# An antibody Fv against a Methanosarcinales PIN domain-containing protein

Target sequence: MKKDLSAYPGVVVDTGVWIEYFLETTLGRKFKEKIVESRISIYISETVVSEIFYVFCRQKGFQEAKKKINMVLDGAEVIEGREIQMIAGKYKCERAISLSDCFTMAVSKSIGSPALFKEEEEILLEINKKAFDVELFFLENI

Starting Fv: VH: QVQLVQSGAEVKKPGESVKVSCKASGYTFTNYLIHWVRQAPGQGLEWMGWIFPRSGKTQYNEKFKGRVTITADKSTSTAYMELSSLRSEDTAVYYCARLNNGENYWGQGTTVTVSS VL: DIQMTQSPSSLSASVGDRVTITCKASQNVFEDLAWYQQKPGKAPKLLISSASRRQSGVPSRFSGSGSGTDFTLTISSLQPEDFATYFCQQYDNEPWTFGQGTKVEIK

Backbone model:
């Protein structure tokens, strides 16, 4: 039986969710209300930092990218390490999803917290082929 | 809650085509694969292929490639399987199914009889 | 294609008996193996996934074991409602393939 996300003490948040948050979309406001304004601890992989940087750098330049990263790091803890790098590699070997998504899943596996993604075709297809060994939530469904 | 409801039985002649529908309800249609599986009388199950309704991406069992077409209509939450150039060996019950490693939902089956 | 071979093709047993059905894959399928129960006129019902993971609502008398190429479904104490046909299925590699089935009849 699947628990509601609010039942977990922490969550590992993928880049797509952060993008919605900073763009203040309907989904971004949902993340703010249900996760950011809650007591749930927020974790990210090291690749989320790089992805948020390049997305905002392309749009608004280096200063805006640095500002966005500082905002993320104020509210989230980066989980990193060789074990996580190797678990991410294993997911990439086995699954047709981006390496960055594999890192988010690797953090989730390592610390035992669920992962939160936006709905993506690649992740949904892989779940339909074979369940992942970590708890996954989609922002559209929380 | 999750339901897959299929169209009714069909009787066809060799060389004709059949199109079976599968209407889904109780879940987000675009987020799950729909598989098609058939079972000839007194025989085992045979996987035909799947569609991912979100993108329309399909995968087919090579045995049926060229004769089977699987489609989906997102606006009606309905998947379709069309089998062409029918032969007597195609007489079977055809199922649509949402097959997940932990949750399986099957339609009621559609009997297709091919006789001369 | 990965060929799935079940044994026996049929069997007769009494209520209370221990029943064992085997399934052999033509190549390694790891633990990507499911067991289904099918009653006449009905769609298959999933009993076991991942070789040994019993599905919710499935009685504890059903168990699965094995990995690689050799798999077993066991019914520890056969009940009247268990007469059915049982199929194994691999989902390691497409095309997904099923065993030809084992019919369990109660004497």
């Amino acid at each position: 039986m699947k628990k509601d996300l609010s039942a977990y003490p922490g969550v590992v948040v993928d880049t797509g969710v952060w993008i919605e948050y900073f763009l203040e979309t309907t989904l971004g406001r949902k993340f703010k209300e249900k996760i950011v304004e809650s007591r749930i601890s927020i974790y990210i992989s090291e690749t989320v930092v790089s992805e948020i940087f390049y997305v905002f750098c392309r749009q608004k330049g280096f200063q805006e990218a640095k500002k966005k990263i500082n905002m993320v790091l104020d509210g989230a803890e980066v989980i990193e390490g060789r074990e996580i790098q190797m678990i991410a590699g294993k997911y990439k070997c086995e699954r047709a999803i981006s390496l960055s998504d594999c890192f988010t899943m690797a953090v989730s596996k390592s610390i035992g917290s669920p992962a939160l993604f936006k709905e993506e075709e690649e992740i949904l297809l892989e779940i339909n082929k074979k369940a992942f060994d970590v708890e996954l939530f989609f922002l559209e469904n929380i | 809650q999750v339901q897959l409801v299929q169209s009714g039985a069909e009787v066809k002649k060799p060389g004709e085509s059949v199109k079976v529908s599968c209407k889904a309800s109780g879940y987000t249609f675009t987020n799950y694969l729909i598989h098609w599986v058939r079972q000839a009388p007194g025989q085992g199950l045979e996987w035909m292929g799947w569609i991912f309704p979100r993108s329309g991406k399909t995968q087919y069992n090579e045995k049926f490639k060229g004769r089977v077409t699987i489609t989906a209509d997102k606006s009606t939450s309905t998947a379709y399987m069309e089998l062409s150039s029918l032969r007597s060996e195609d007489t079977a019950v055809y199922y649509c199914a949402r097959l997940n490693n932990g949750e399986n939902y099957w339609g009621q089956g559609t009997t297709v009889t091919v006789s001369s | 294609d990965i060929q799935m071979t079940q044994s026996p093709s049929s069997l007769s047993a009494s209520v209370g008996d221990r029943v064992t059905i085997t399934c052999k894959a033509s190549q390694n399928v790891f633990e990507d193996l499911a067991w289904y129960q099918q009653k006449p006129g009905k769609a298959p019902k999933l009993l076991i996934s991942s070789a040994s993971r019993r599905q919710s609502g499935v009685p504890s008398r059903f168990s699965g074991s094995g990995s690689g190429t050799d798999f077993t479904l066991t019914i520890s104490s056969l009940q009247p409602e268990d007469f059915a046909t049982y199929f194994c299925q691999q989902y390691d590699n497409e095309p997904w393939t099923f065993g030809q089935g084992t019919k369990v009849e109660i004497k």

The site centres on a target helix bearing E121, L124, L125, N128 and K129, flanked by loop residues E119 and K130. Binder residues are marked HC (heavy chain) or LC (light chain), target residues have no prefix, and each chain is numbered sequentially.

All structures and binding effects here are computed, not measured. Each round starts from the best design so far, and swaps carry forward only where stated.

## The helix and its flanks

Round 1. HC N31 hydrogen-bonds to E119 and N128, while HC F52 rests against E121, L124 and L125. How does HC N31→E with HC F52→V stack up against the starting design?

Result: Far behind it in predicted binding. No reliable pose emerges, but glutamate may repel E119, and valine may cover the leucines poorly.

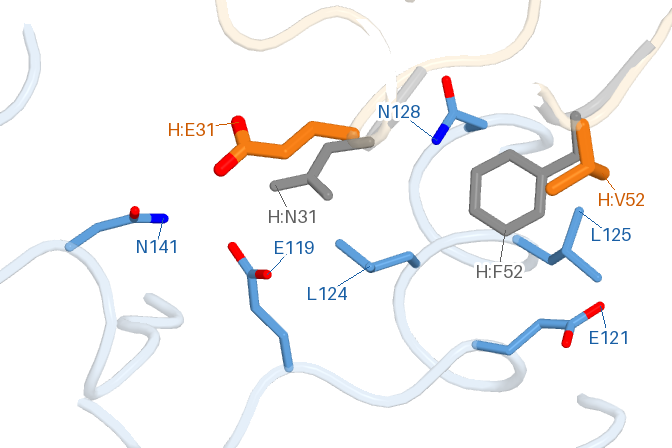
HC N31→E and HC F52→V on the earlier pose near E119, L124 and L125, with old side chains gray, new ones orange and target residues blue. Only one of the repeated predictions is pictured each time, with dashes for its possible hydrogen bonds; the text counts only contacts that most of the models share.

Round 2. HC Y32 grazes N128, while HC L33 lies against L125 and N128. Is binding lost with HC Y32→S and HC L33→A?

Result: Yes, predicted binding declines sharply. The pose is uncertain; shrinking both residues may remove packing and loop support.

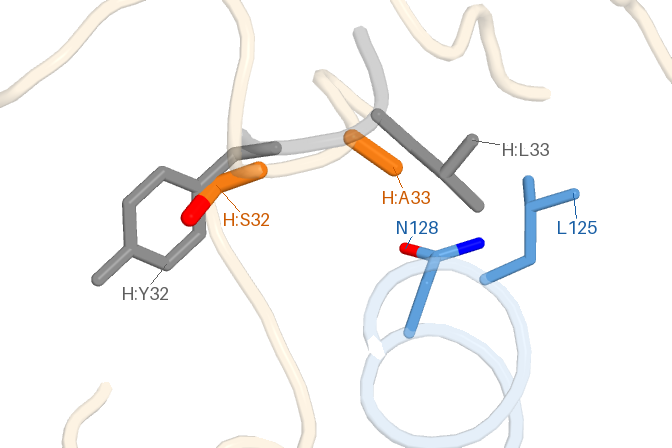
HC Y32→S and HC L33→A with L125 and N128.

Round 3. HC R54 pairs with E119 and touches L124, and LC D32 forms a salt bridge with K130. How do HC R54→Y and LC D32→W alter recognition?

Result: Predicted recognition improves greatly, and both swaps are kept. The tyrosine lies against E121 and L124, and the tryptophan spans E94, R95 and K130. Elsewhere, HC W50 reaches K129, HC N101 meets N128 and LC F30 meets C93. Broad aromatic packing apparently outweighs the lost salt bridges, though neither swap is tested alone.

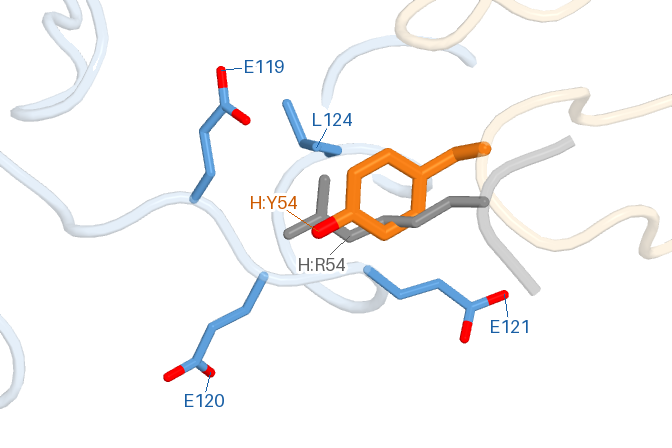
HC R54→Y with E119, E121 and L124.

Round 4. HC Y32 brushes N128, HC F52 covers E121, L124 and L125, and LC Y91 leans on K130. Would HC Y32→F, HC F52→I and LC Y91→H be a step backward?

Result: Yes, modelled binding worsens greatly. There is no dependable pose to inspect. Losing the flat ring over the leucines is one possible cause.

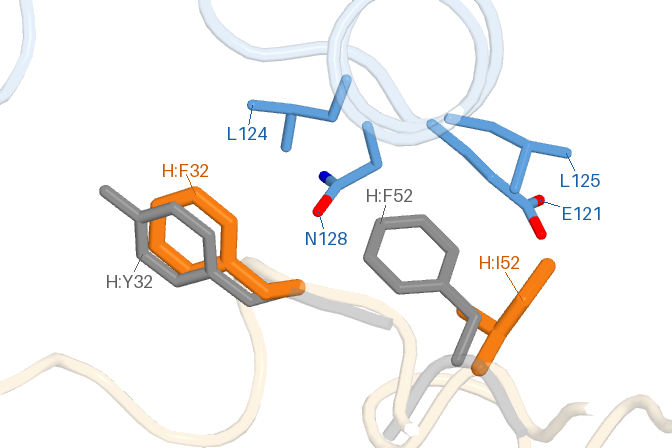
HC F52→I and HC Y32→F on the earlier pose, with L124, L125 and N128.

Round 5. HC N31 hydrogen-bonds to E119, and LC W96 rests on K129. True or false: HC N31→K with LC W96→Y would cost some binding.

Result: False; predicted binding improves, and both swaps are kept. Lysine forms a salt bridge with E119 and retains the backbone hydrogen bond to N128, while tyrosine only skims K129. The new charge pair is the likelier contributor.

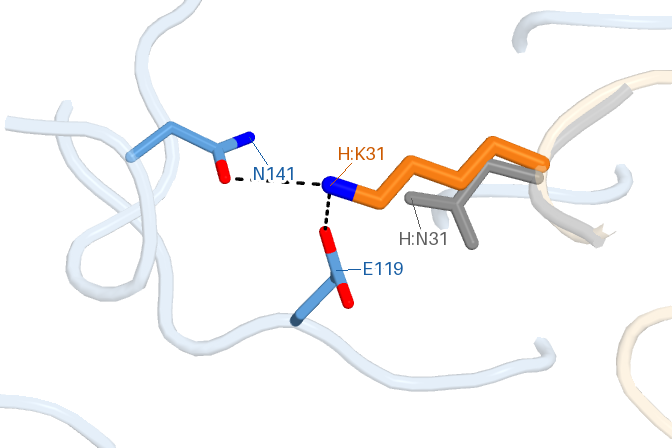
HC N31→K with E119 and N141.

Round 6. HC K31 pairs with E119, HC L33 contacts L125 and N128, and HC L99 grazes N128. How do HC K31→R, HC L33→F and HC L99→Y stack up against the best design so far?

Result: Roughly level in the prediction, so none is kept. Arginine holds E119 and hydrogen-bonds to N141, phenylalanine adds K129, and tyrosine finds no lasting partner. Losses elsewhere, including HC W50 against L125, may cancel the gains.

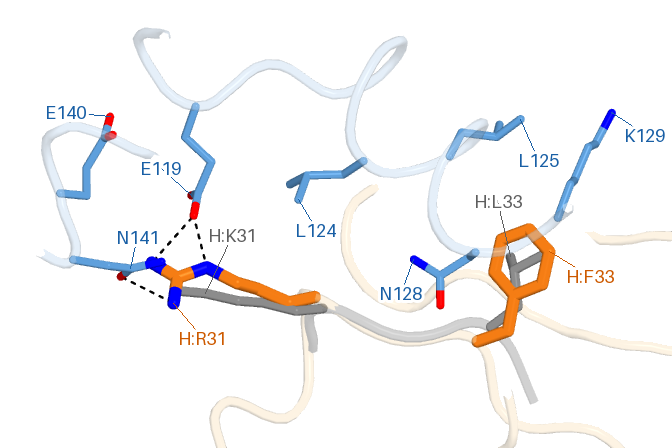
HC K31→R and HC L33→F with E119, L125, K129 and N141.

Round 7. HC K31 pairs with E119, HC F52 covers E121 and the leucines, and LC W32 spans E94, R95 and K130. Is binding lost with HC K31→N, HC F52→L and LC W32→D?

Result: Yes, computed binding declines. The pose shifts: asparagine trades the salt bridge for a hydrogen bond, leucine misses E121, and aspartate makes no stable contact. Any of these losses could contribute.

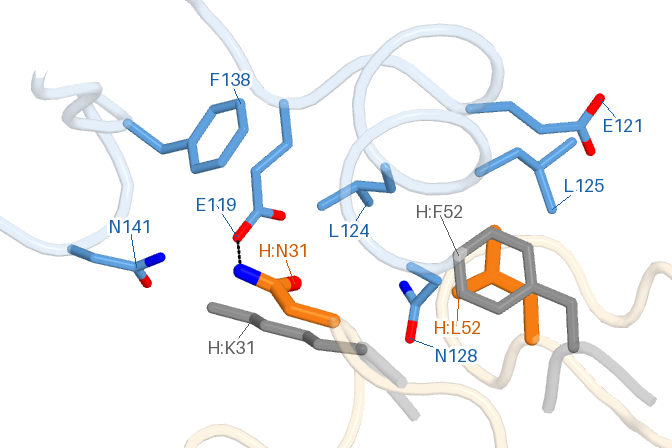
HC K31→N and HC F52→L with E119, E121, L124 and L125.

## Around N128, K129 and the charged edges

Round 8. HC N100 touches K129, while LC E31 pairs with K90 but sits near the target's like-charged E94. How do HC N100→S and LC E31→S alter recognition?

Result: Predicted recognition is about the same, and neither is kept. HC S100 contacts N128, LC S31 disengages, and LC W32 gains a hydrogen bond to E94. Relief from repulsion may offset the lost salt bridge.

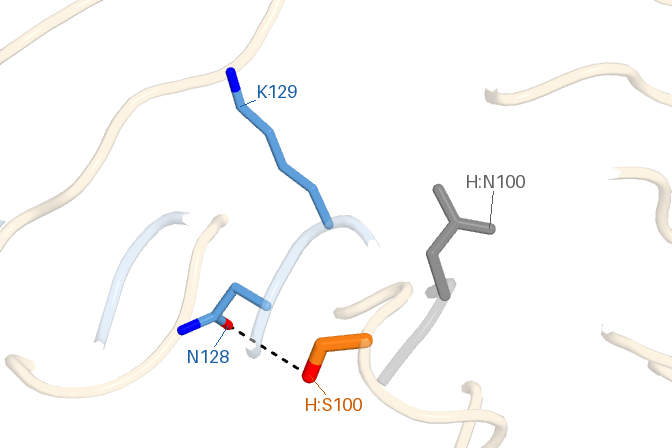
HC N100→S with N128 and K129.

Round 9. HC W50 lies against L125 and K129, and LC E94 forms a salt bridge with K129. Would HC W50→E with LC E94→F be a step backward?

Result: Yes, predicted binding worsens greatly. The new glutamate hardly reaches K129, and phenylalanine touches that lysine without balancing its charge. Losing both aromatic cover and a charge pair probably explains the drop.

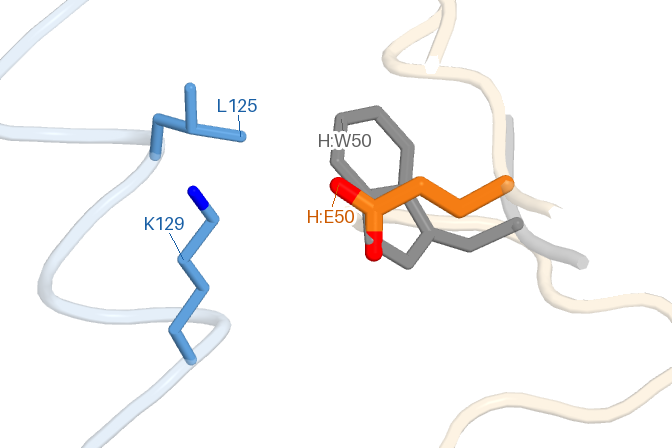
HC W50→E with L125 and K129.

Round 10. HC K31 pairs with E119, and HC L99 brushes N128. True or false: HC K31→R with HC L99→H would cost some binding.

Result: True, modelled binding falls. The contacts are essentially unchanged and do not explain why.

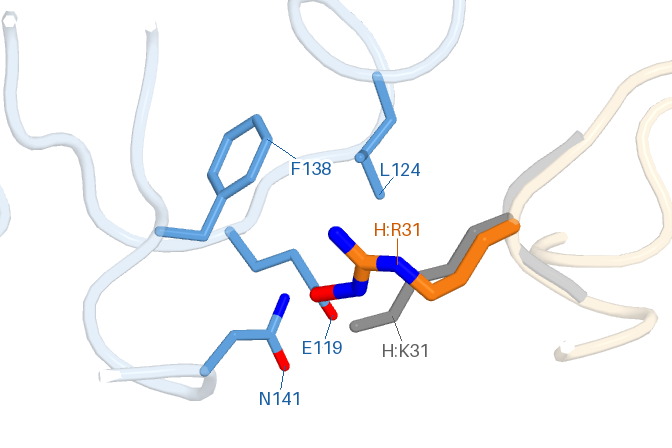
HC K31→R with E119 and N141.

Round 11. HC N100 rests on K129, which LC Y96 only skims. How does HC N100→R with LC Y96→Q compare with the best design so far?

Result: Roughly level in predicted binding, so neither is kept. Arginine contacts N128 and K129, while glutamine makes no lasting contact. Both positions seem to tolerate some polar replacements.

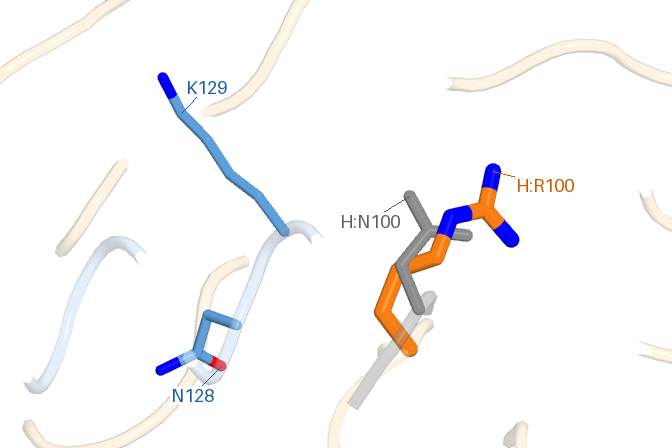
HC N100→R with N128 and K129.

## The K130 loop and the E94 patch

Round 12. HC N100 touches K129, LC E31 pairs with K90, and LC W32 spans E94, R95 and K130. Is binding lost with HC N100→Q, LC E31→H and LC W32→H?

Result: Yes, predicted binding declines. Glutamine grazes I127 and N128, LC H31 disengages, and LC H32 retains only K130. LC F30 also leaves C93 and E94. The smaller ring probably cannot span the patch as tryptophan does.

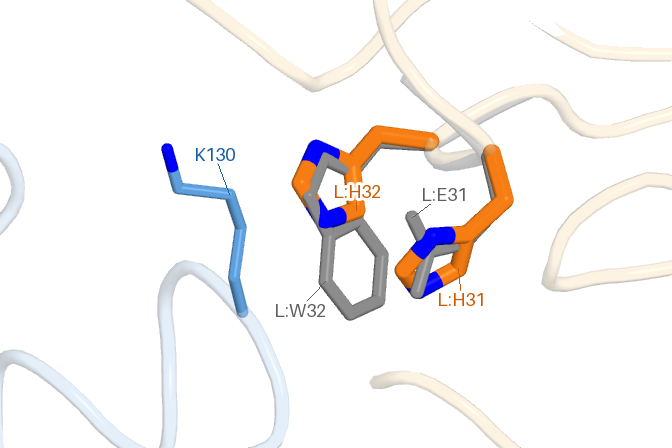
LC W32→H and LC E31→H with K130, the old binder overlaid on the new pose.

Round 13. HC N101 sits against I127 and hydrogen-bonds to N128, while LC Y91 leans on K130. How do HC N101→D and LC Y91→W alter recognition?

Result: Modelled recognition worsens greatly. Aspartate merely brushes A131, and tryptophan scarcely meets K129 and K130. The lost hydrogen bond, an oversized ring, or both may be responsible.

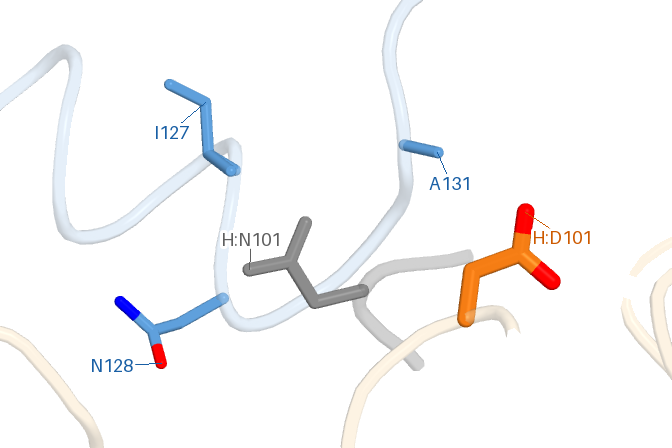
HC N101→D with I127, N128 and A131.

Round 14. LC Y91 contacts K130, and LC Y96 grazes K129. Would LC Y91→D with LC Y96→P be a step backward?

Result: Yes, predicted binding is far weaker, with no trustworthy pose. An acid might seem suited to these lysines, but removing both rings and adding proline may distort the binder's loop.

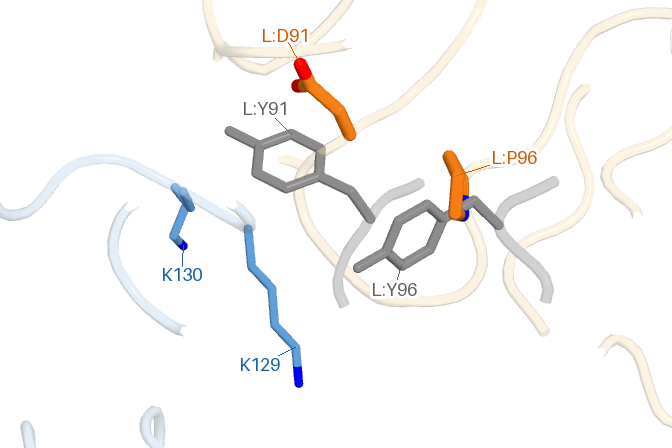
LC Y91→D and LC Y96→P with K129 and K130.

Round 15. HC G102 skims A131, LC E31 pairs with K90, and LC E94 pairs with K129. True or false: HC G102→L, LC E31→Q and LC E94→Y would cost some binding.

Result: True, computed binding drops steeply. Leucine settles against A131, but both salt bridges vanish, leaving glutamine and tyrosine with faint contacts. Since round 8 tolerates losing the K90 pair, the K129 pair or the loss of glycine's flexibility is more suspect.

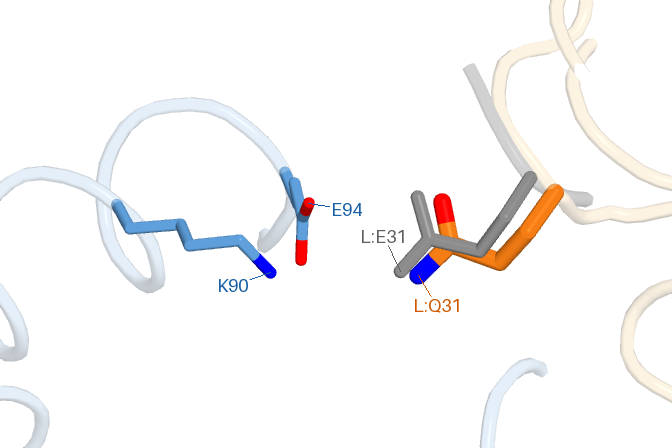
LC E31→Q with the target's K90 and E94.

Round 16. HC N104 has no lasting target contact, LC E31 pairs with K90 near E94, and LC Y91 leans on K130. How do HC N104→D, LC E31→S and LC Y91→H stack up against the best design so far?

Result: Ahead of it in predicted binding, and all are kept. Histidine hydrogen-bonds to the K129 backbone, LC W32 trades packing against E94 for a hydrogen bond, and neither aspartate nor serine engages the target. The new hydrogen bonds may help, but the same histidine appears in round 4's steep loss and the serine in round 8's tie, so credit belongs to the combination.

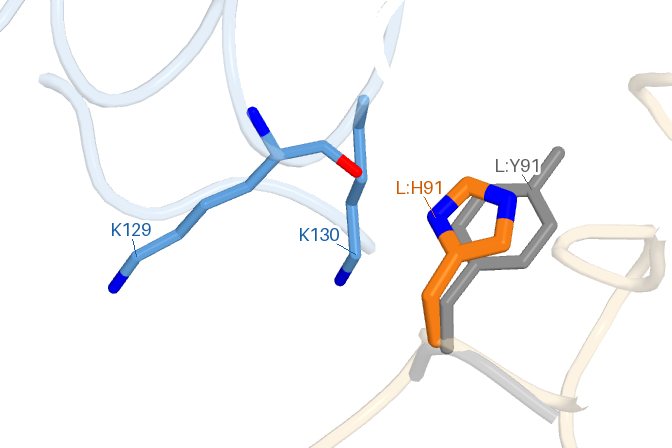
LC Y91→H with K129 and K130.

## The whole interface

The overall best design, predicted to bind far better than the start, carries HC N31→K, HC R54→Y, HC N104→D, LC E31→S, LC D32→W, LC Y91→H and LC W96→Y.

Its sequence: VH: QVQLVQSGAEVKKPGESVKVSCKASGYTFTKYLIHWVRQAPGQGLEWMGWIFPYSGKTQYNEKFKGRVTITADKSTSTAYMELSSLRSEDTAVYYCARLNNGEDYWGQGTTVTVSS VL: DIQMTQSPSSLSASVGDRVTITCKASQNVFSWLAWYQQKPGKAPKLLISSASRRQSGVPSRFSGSGSGTDFTLTISSLQPEDFATYFCQQHDNEPYTFGQGTKVEIK

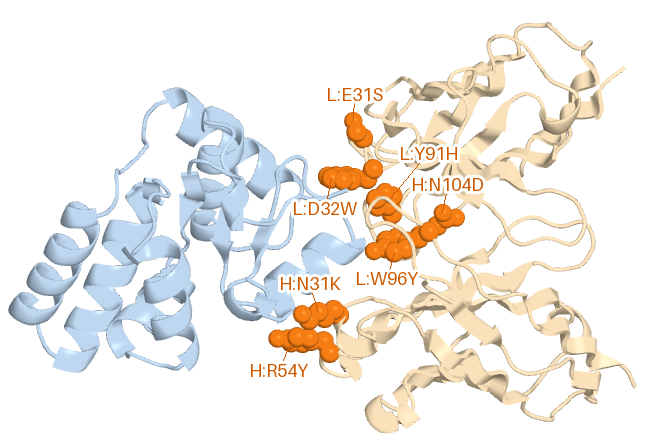
The final complex, with the target pale blue, the binder pale orange and side chains that differ from the start as orange spheres.

The predictions favor aromatic cover over the helix, from HC W50, HC F52 and HC Y54, and a large ring at LC 32 beside R95 and K130. Around this packing they favor complementary charges: HC K31 for E119, LC E94 for K129 and LC D92 for K130. HC L33 and the neutral amide of HC N101 sit against N128, while the polar HC S55 and LC H91 hydrogen-bond to E121 and the K129 backbone, respectively.

Because the swaps come in groups, the warnings are inferences. Predicted binding is weaker in variants that lose the rings at HC 50 or HC 52, shrink LC W32 or HC L33, place an acid at HC 31 or HC 101, or replace LC E94 with an aromatic residue.